# Reading the interface between a minibinder and a DUF1905 protein

The starting design is a helical minibinder of 78 residues, modeled against a DUF1905 domain-containing protein from the Parcubacteria group.

Target sequence: MKVKNLSFKAKVWLWPGESASWHFTSVPKEESVKLREKYKGLHRGWNSIKVQAKVGKTVWETSIFFDSKSAQYMLPLKASVRKAEGIFHGDPIQVKLKIL

Starting design: SLRDALEEAKAHAWGYQIMAKSAAEQGEDPRPPLRNVGYWAPIVIRLAREAGDRRTLRMARGVLRERRRRIEALRRQQ

Predicted starting complex, target first:
């Protein structure tokens, strides 16, 4: 009944942090709003959602993090995934997420 | 592997740091994500030391200093 799997295409963007930068892609806003409504009930400060992510052939477990400014969840794209899949800033990627 | 563990710990520490900053900028309570930074950043520090990743070590320490400063500022507003 409830959708626990998401599939979407989004661009890879670089968050320019003061201390660090990191590659992310954003869950589309419609899906992000649904996820936030379902999971906003906080388990003592947890605002992230654990997921299994798939891009190309690479599957890994991580979390998605809600960005209040954009109202979207962000999926971090660690270096090993980017290297394995040839992902660069600005690239469109097809993402599958399974909510854990 | 050490490299995989470090990458994942960084993803979480930086993800929560972004959540905290974004929440504060939007007038939302940043304490929940700051608490999670307090969990993940020390893990990044430990793993970065083991990996010899001095840049990541300095960045994670900076993240913790920023967290402490933000928490202190919030406490003084009471």
């Amino acid at each position: 009944m409830k959708v626990k799997n998401l599939s979407f295409k989004a661009k890879v963007w670089l968050w320019p942090g003061e201390s660090a930068s990191w590659h992310f892609t954003s869950v589309p806003k419609e899906e992000s709003v649904k996820l936030r409504e379902k999971y906003k009930g906080l388990h003592r400060g947890w605002n992230s959602i654990k997921v299994q992510a798939k891009v190309g052939k690479t599957v890994w477990e991580t979390s998605i993090f809600f960005d209040s400014k954009s109202a979207q969840y962000m999926l971090p794209l660690k270096a090993s995934v980017r290297k394995a899949e040839g992902i660069f800033h600005g690239d469109p990627i097809q993402v599958k997420l399974k909510i854990l | 592997s050490l490299r995989d563990a470090l990458e994942e710990a960084k993803a979480h520490a930086w993800g929560y740091q972004i959540m905290a900053k974004s929440a504060a900028e939007q007038g939302e309570d940043p304490r929940p994500p700051l608490r999670n930074v307090g969990y993940w950043a020390p893990i990044v520090i430990r793993l970065a030391r083991e990996a010899g990743d001095r840049r990541t070590l300095r960045m994670a320490r900076g993240v913790l200093r920023e967290r402490r400063r933000r928490i202190e500022a919030l406490r003084r507003q009471q």

All structures and binding outcomes here are computed, and none has been measured.

The binder's first helix makes most of the contacts, lying across a largely nonpolar target surface formed by Trp15, Trp22, Phe24, Phe65, Met74 and Pro76. Near the start of this helix, binder Glu7 hydrogen bonds to target Ser80. At the far end, binder Ser22, Gln26 and the loop residue Glu28 meet the polar target stretch from Asp67 to Lys69.

Each mutant is built on and compared with the current lead, meaning the best design so far.

## 1. M19L

Binder Met19, in the first helix, rests against target Asn47, Phe65 and Phe66. The model says that changing it to leucine greatly weakens the interface.

No reliable pose emerges, so there are no new contacts to inspect. Leucine keeps the hydrophobic character, but its branched shape may fit poorly where flexible methionine can adapt. The starting design remains the current lead.

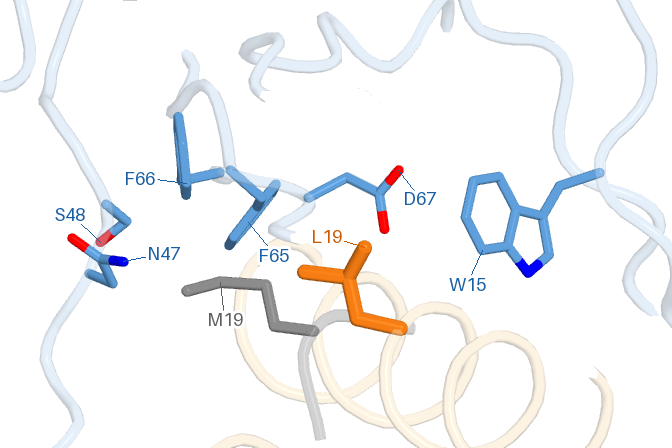
M19L, with the old side chain in gray, the new one in orange and target residues, including Asn47, Phe65 and Phe66, in blue. In every panel, a dashed line is a polar contact in that particular model; the text follows the consensus of the predictions, so the two can differ.

## 2. N36H

Asn36, in the binder's second helix, only grazes target Gly45 and Trp46. What is modeled here is a histidine in its place, and it appears to leave binding about the same.

His36 hydrogen bonds to target Asn47, and binder Trp14 and Met59 gain contact with target Trp15. However, binder Glu7 and His12 lose hydrogen bonds to target Ser80 and Ser63, respectively. Gains and losses may cancel, and the mutation is not kept.

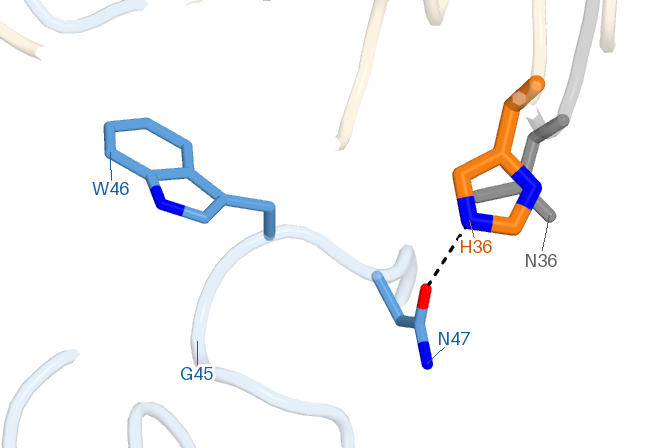
N36H beside target Gly45, Trp46 and Asn47.

## 3. E28D

Binder Glu28 reaches from its loop to hydrogen bond with target Ser68. In the presence of E28D, predicted binding appears sharply diminished.

The mutant cannot be placed on the target with confidence. Aspartate keeps the charge but is one methylene shorter, which suggests that reach matters here. Glu28 stays.

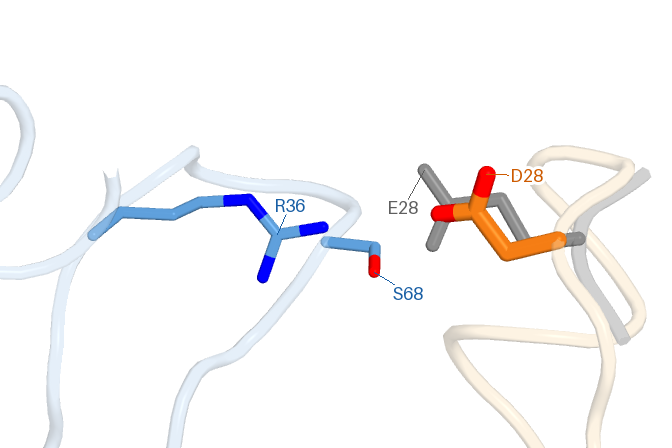
E28D laid onto the earlier design's pose, with target Arg36 and Ser68.

## 4. H12Y

Binder His12 lies against target Ser63 and Phe65 and hydrogen bonds to the serine. Once tyrosine is introduced, the modeled interaction weakens severely.

The pose is too uncertain to interpret. One possibility is that the longer tyrosine cannot fit between the first helix and the target's strand while preserving histidine's hydrogen bond. The current lead is unchanged.

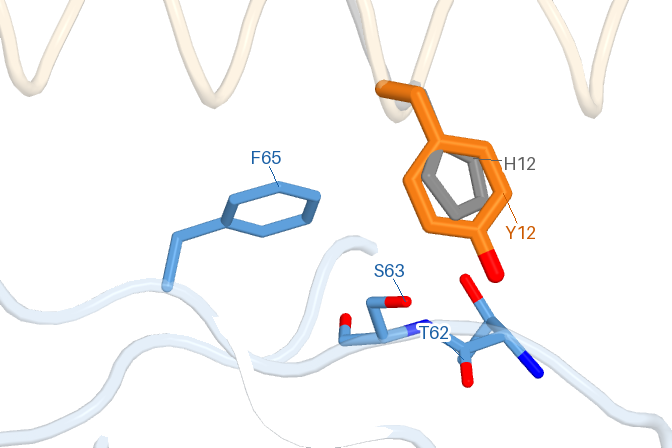
H12Y laid onto the earlier design's pose, with target Thr62, Ser63 and Phe65.

## 5. M19A

This mutation cuts binder Met19, which touches target Asn47, Phe65 and Phe66, back to a methyl group. The model says M19A strengthens the interface.

Ala19 just brushes target Phe66 and Met74. Elsewhere, binder Trp14 and Met59 now meet target Trp15, and binder Glu66 no longer sits near the like charge of target Glu18. Given the leucine result, space here may be tight, with a small side chain letting the helix settle more comfortably. This mutant becomes the current lead.

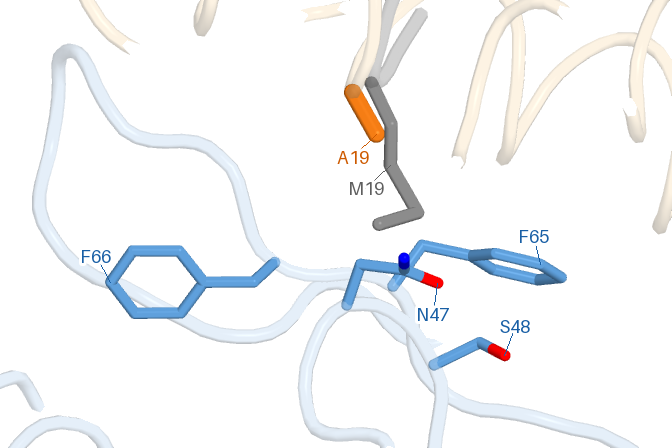
M19A with target Asn47, Ser48, Phe65 and Phe66.

## 6. E7W

Binder Glu7 leans on target Lys78 and Ala79 and hydrogen bonds to Ser80. The modeled change is to tryptophan, and it appears to impair binding greatly.

Trp7 contacts target Trp22, Pro76 and Lys78, but the hydrogen bond is gone, as is the contact between binder Gln17 and target Trp15. Added nonpolar surface seems a poor trade for a polar anchor, and Glu7 is retained.

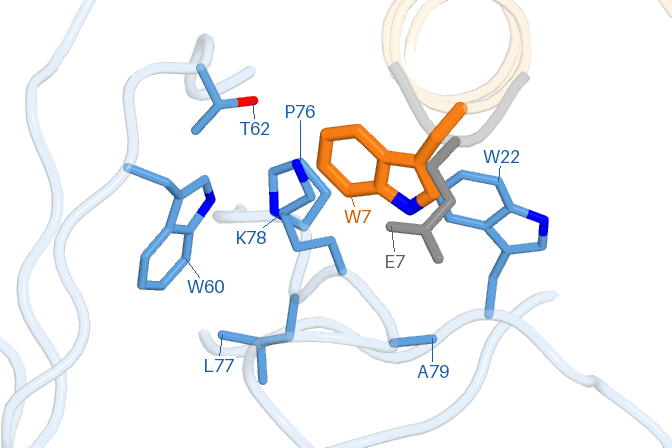
E7W among target Trp22, Pro76, Lys78 and Ala79.

## 7. E28L

In the current lead, binder Glu28 forms a salt bridge with target Arg36 as well as its hydrogen bond to Ser68. With leucine in its place, computed binding appears much diminished.

Leu28 finds no lasting partner, the binder shifts, and the first helix loses some of its packing against target Phe65 and Trp15. Together with E28D, this suggests that the site needs both a carboxylate and the length to deliver it. The mutation is dropped.

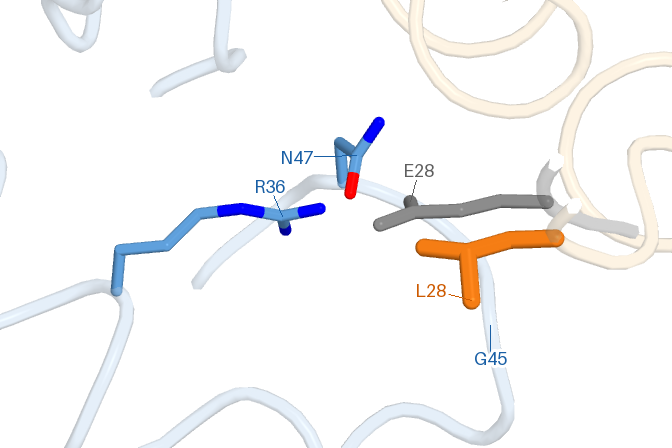
E28L with the old binder laid onto the new pose, showing target Arg36, Gly45 and Asn47.

## 8. I18Q

Binder Ile18 nestles among target Trp15, Phe24 and Met74. Once glutamine is introduced, the predicted interaction becomes far weaker.

Gln18 hydrogen bonds to target Trp15 and Asp67 but no longer touches Phe24. The pose moves, and binder Ala11, Trp14 and Gln17 lose contacts with the target's tryptophans. Burying an amide means stripping away its water, and the new hydrogen bonds probably cannot repay both that cost and the lost packing. Ile18 stays.

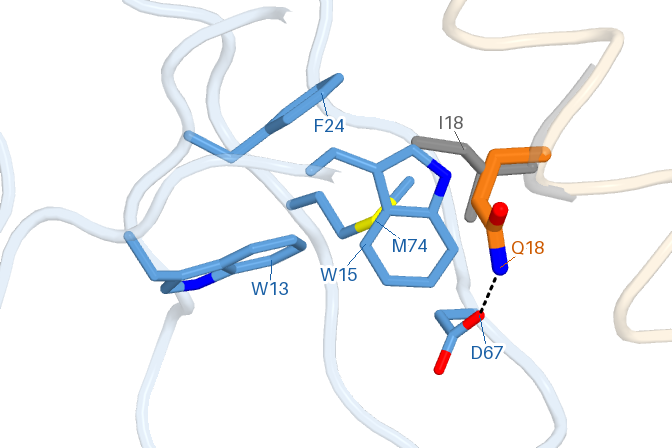
I18Q with target Trp15, Phe24, Asp67 and Met74.

## 9. K10L + H12V

In the current lead, binder Lys10 lies against target Trp22, and binder His12 against target Phe65. The model says K10L + H12V weakens the interface.

Both new residues keep those partners, but the binder repositions. Its Asp4 and Glu8 gain polar contacts, while its Tyr16 loses target Ser48 and its Gln17 loses target Trp15. Gains near the start of the helix may not offset losses farther along. Neither mutation can be blamed alone, and neither is kept.

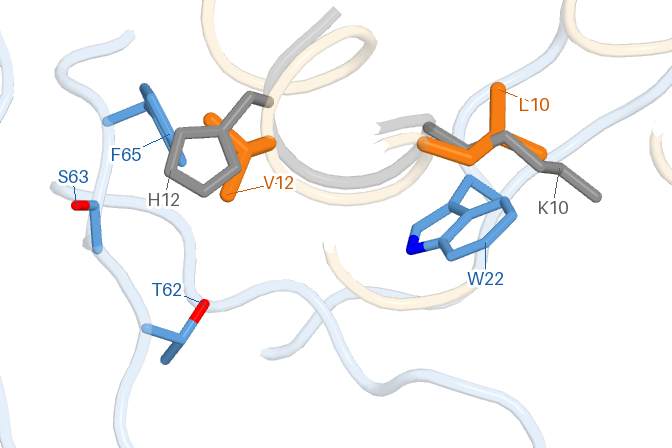
K10L + H12V with target Trp22, Thr62, Ser63 and Phe65.

## 10. A11Y + E28Y

Binder Ala11 sits against target Trp22 and Pro76, while binder Glu28 engages target Arg36 and Ser68. What is modeled is tyrosine at both positions, and it appears to impair binding severely.

No dependable pose results. Tyr11 may overfill a space suited to a methyl group, and Tyr28 cannot form a salt bridge. Since other replacements of Glu28 are very costly by themselves, this pair says little about position 11 alone. The current lead stands.

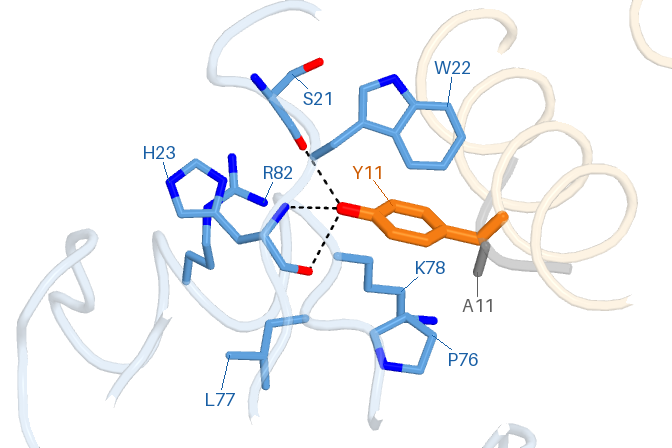
A11Y with nearby target residues, including Trp22, Pro76 and Lys78.

## 11. Y16N + I18M

Binder Tyr16 hydrogen bonds to target Ser48 and lies against Phe65, while binder Ile18 meets target Trp15, Phe24 and Met74. In the presence of Y16N + I18M, predicted binding appears greatly diminished.

The binder's placement becomes uncertain. Asparagine lacks tyrosine's ring and reach, and methionine is more flexible than isoleucine, so either or both could loosen the fit. Both mutations are discarded.

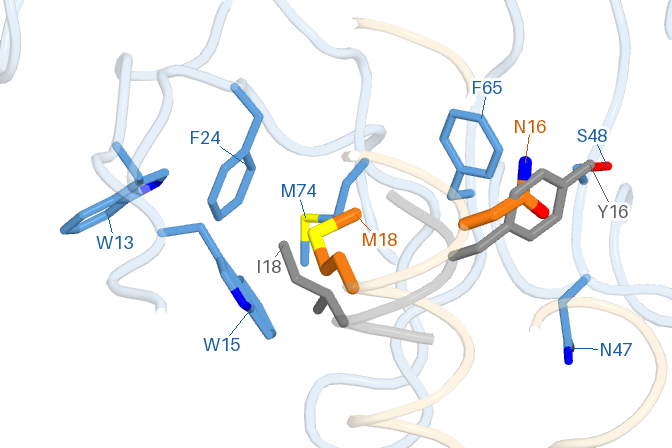
Y16N + I18M with target Trp15, Phe24, Ser48, Phe65 and Met74.

## 12. K10A + Q17H

Along the first helix, binder Lys10 touches target Trp22 and binder Gln17 touches target Trp15. Once K10A + Q17H is introduced, the modeled interaction strengthens.

Ala10 and His17 keep the same partners. Binder Glu7 gains a hydrogen bond to the backbone of target Ala79, and target Trp22 gains contact with binder Met59 while losing Ala11. Alanine favors a helix, and histidine offers a flat ring to the tryptophan, so either could help. Their effects cannot be separated, and both join M19A in the current lead.

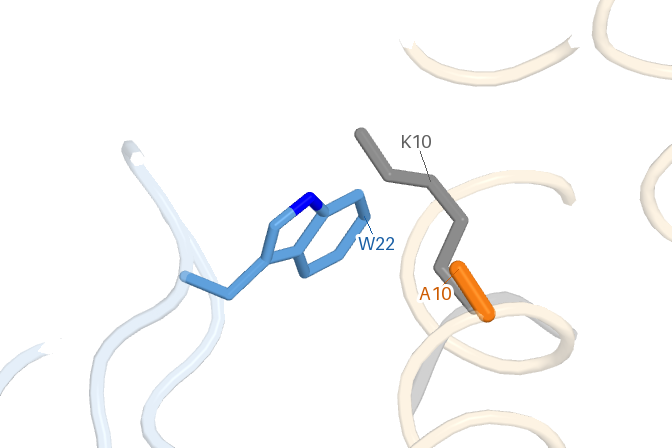
K10A beside target Trp22.

## 13. E50R

Glu50, in the binder's second helix, has no persistent contact with the target. The modeled change reverses its charge, and it appears to leave binding essentially unaffected.

Arg50 also finds no steady partner, although binder Met59 loses a contact with target Pro16. The position is probably too far from the interface for its charge to matter much. The mutation is not carried forward.

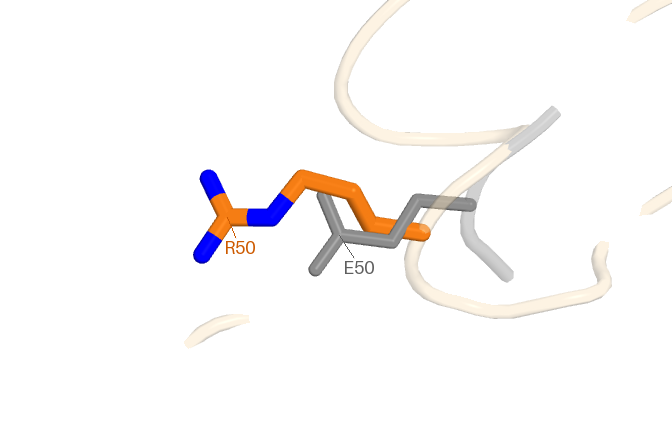
E50R, with no target residue close enough to be drawn.

## 14. G15V

Binder Gly15, midway along the first helix, makes only glancing contact with target Phe65 and Met74. With valine present, computed binding appears drastically diminished.

The model settles on no trustworthy pose. Sparse contacts at a glycine need not mean spare room: the helix may pass so close to the target that a branched side chain pushes it away. Gly15 is retained.

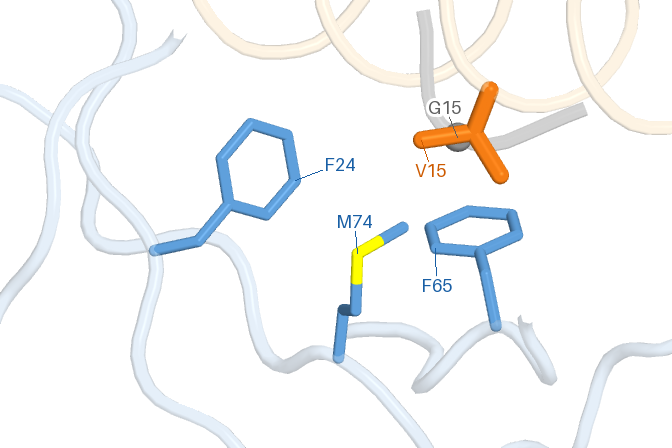
G15V with target Phe24, Phe65 and Met74.

## 15. A10W

Binder Ala10 rests on target Trp22. Once tryptophan is introduced at this position, the predicted interaction weakens sharply.

Trp10 still touches target Trp22, but the binder moves. Its Glu7 gains a salt bridge with target Arg82, while its His12, Tyr16 and His17 lose interactions with target Phe65, Ser48 and Trp15, respectively. The large ring plausibly levers the helix out of position. Ala10 stays.

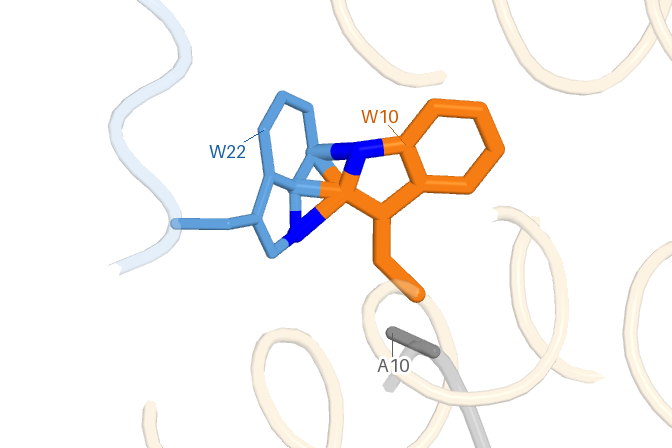
A10W beside target Trp22.

## 16. W14I

Binder Trp14, in the first helix, contacts target Trp15 and Trp22. The model says that replacing it with isoleucine strengthens the interface.

Ile14 keeps both partners. Binder Glu7 exchanges its bond to target Ala79 for hydrogen bonds to Ser80 and packing against Lys78, while binder Met59 loses target Trp15 and Pro16. A compact hydrophobic side chain may fit the tryptophans while letting the start of the helix seat better. W14I joins the current lead.

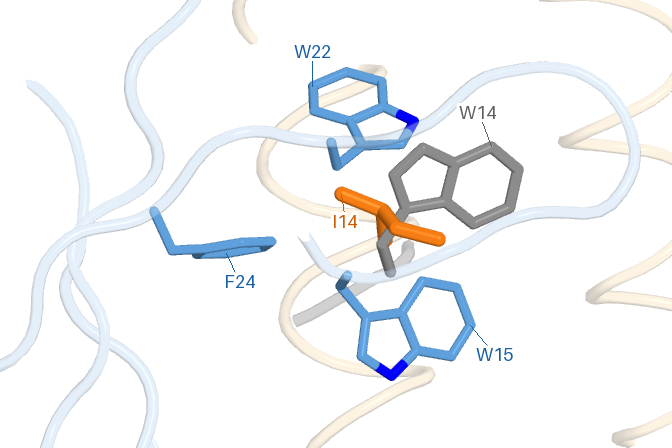
W14I with target Trp15, Trp22 and Phe24.

## 17. G15M + S22T

Binder Gly15 skims target Phe65 and Met74, while binder Ser22 hydrogen bonds to target Asp67 and the backbone of Ser68 and Lys69. What is modeled is G15M + S22T, and it appears to impair binding greatly.

Met15 packs against target Phe24, Phe65 and Met74, but Thr22 merely touches target Lys69, without serine's hydrogen bonds. The pose changes, and binder Glu7 loses its bonds to target Ser80. Added bulk may displace both polar ends of the helix, though the pair does not show which mutation is responsible. Neither is kept.

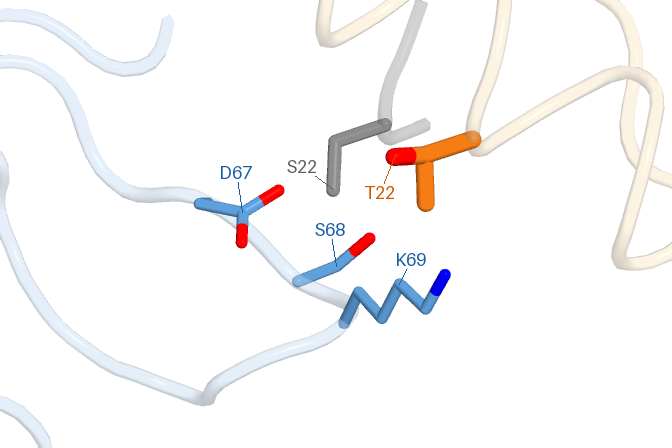
S22T with target Asp67, Ser68 and Lys69.

## What this target wants from a binder

The best design of the series carries K10A + W14I + Q17H + M19A. It is predicted to bind far better than the starting design, and its interface is modeled with confidence.

Final design: SLRDALEEAAAHAIGYHIAAKSAAEQGEDPRPPLRNVGYWAPIVIRLAREAGDRRTLRMARGVLRERRRRIEALRRQQ

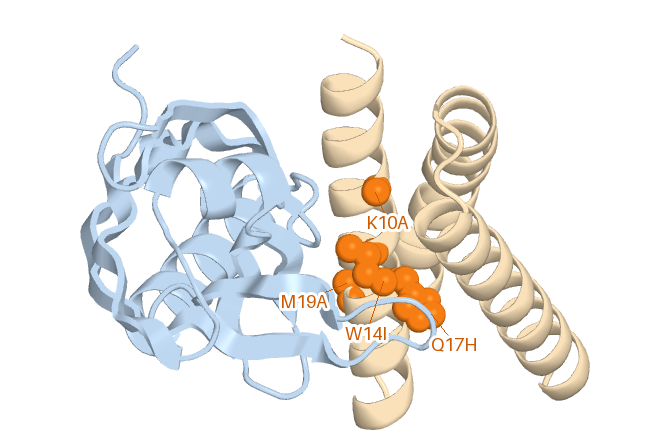
The whole final complex, with the target in pale blue, the binder in pale orange and the side chains that differ from the start as orange spheres.

The predictions favor a helix lying close against the target's aromatic surface. Compact hydrophobic side chains suit the center, with binder Ile14 on target Trp15 and Trp22, and binder Ile18 on target Trp15, Phe24 and Met74. The favored design has small residues at binder positions 10, 11, 15 and 19. Its flanking rings, His12, Tyr16 and His17, pack against target Phe65 or Trp15, and the first two hydrogen bond to target Ser63 and Ser48. Positions 11, 16, 17 and 22 change only in paired mutations, so their individual needs are less certain.

The predictions also favor polar anchors at both ends. Binder Glu7 and Glu8 engage target Ser80, Thr62 and Lys78 at one end. At the other, binder Ser22 and Glu28 hold the target's stretch from Asp67 to Lys69, with position 28 apparently needing glutamate's full length.

The changes to avoid, on this computed evidence, are removing those anchors, putting a polar side chain at binder position 18, placing larger rings at 10 or 12, and adding branched bulk at 15 or 19. A new local contact seems worth little if it costs the rest of the helix its fit.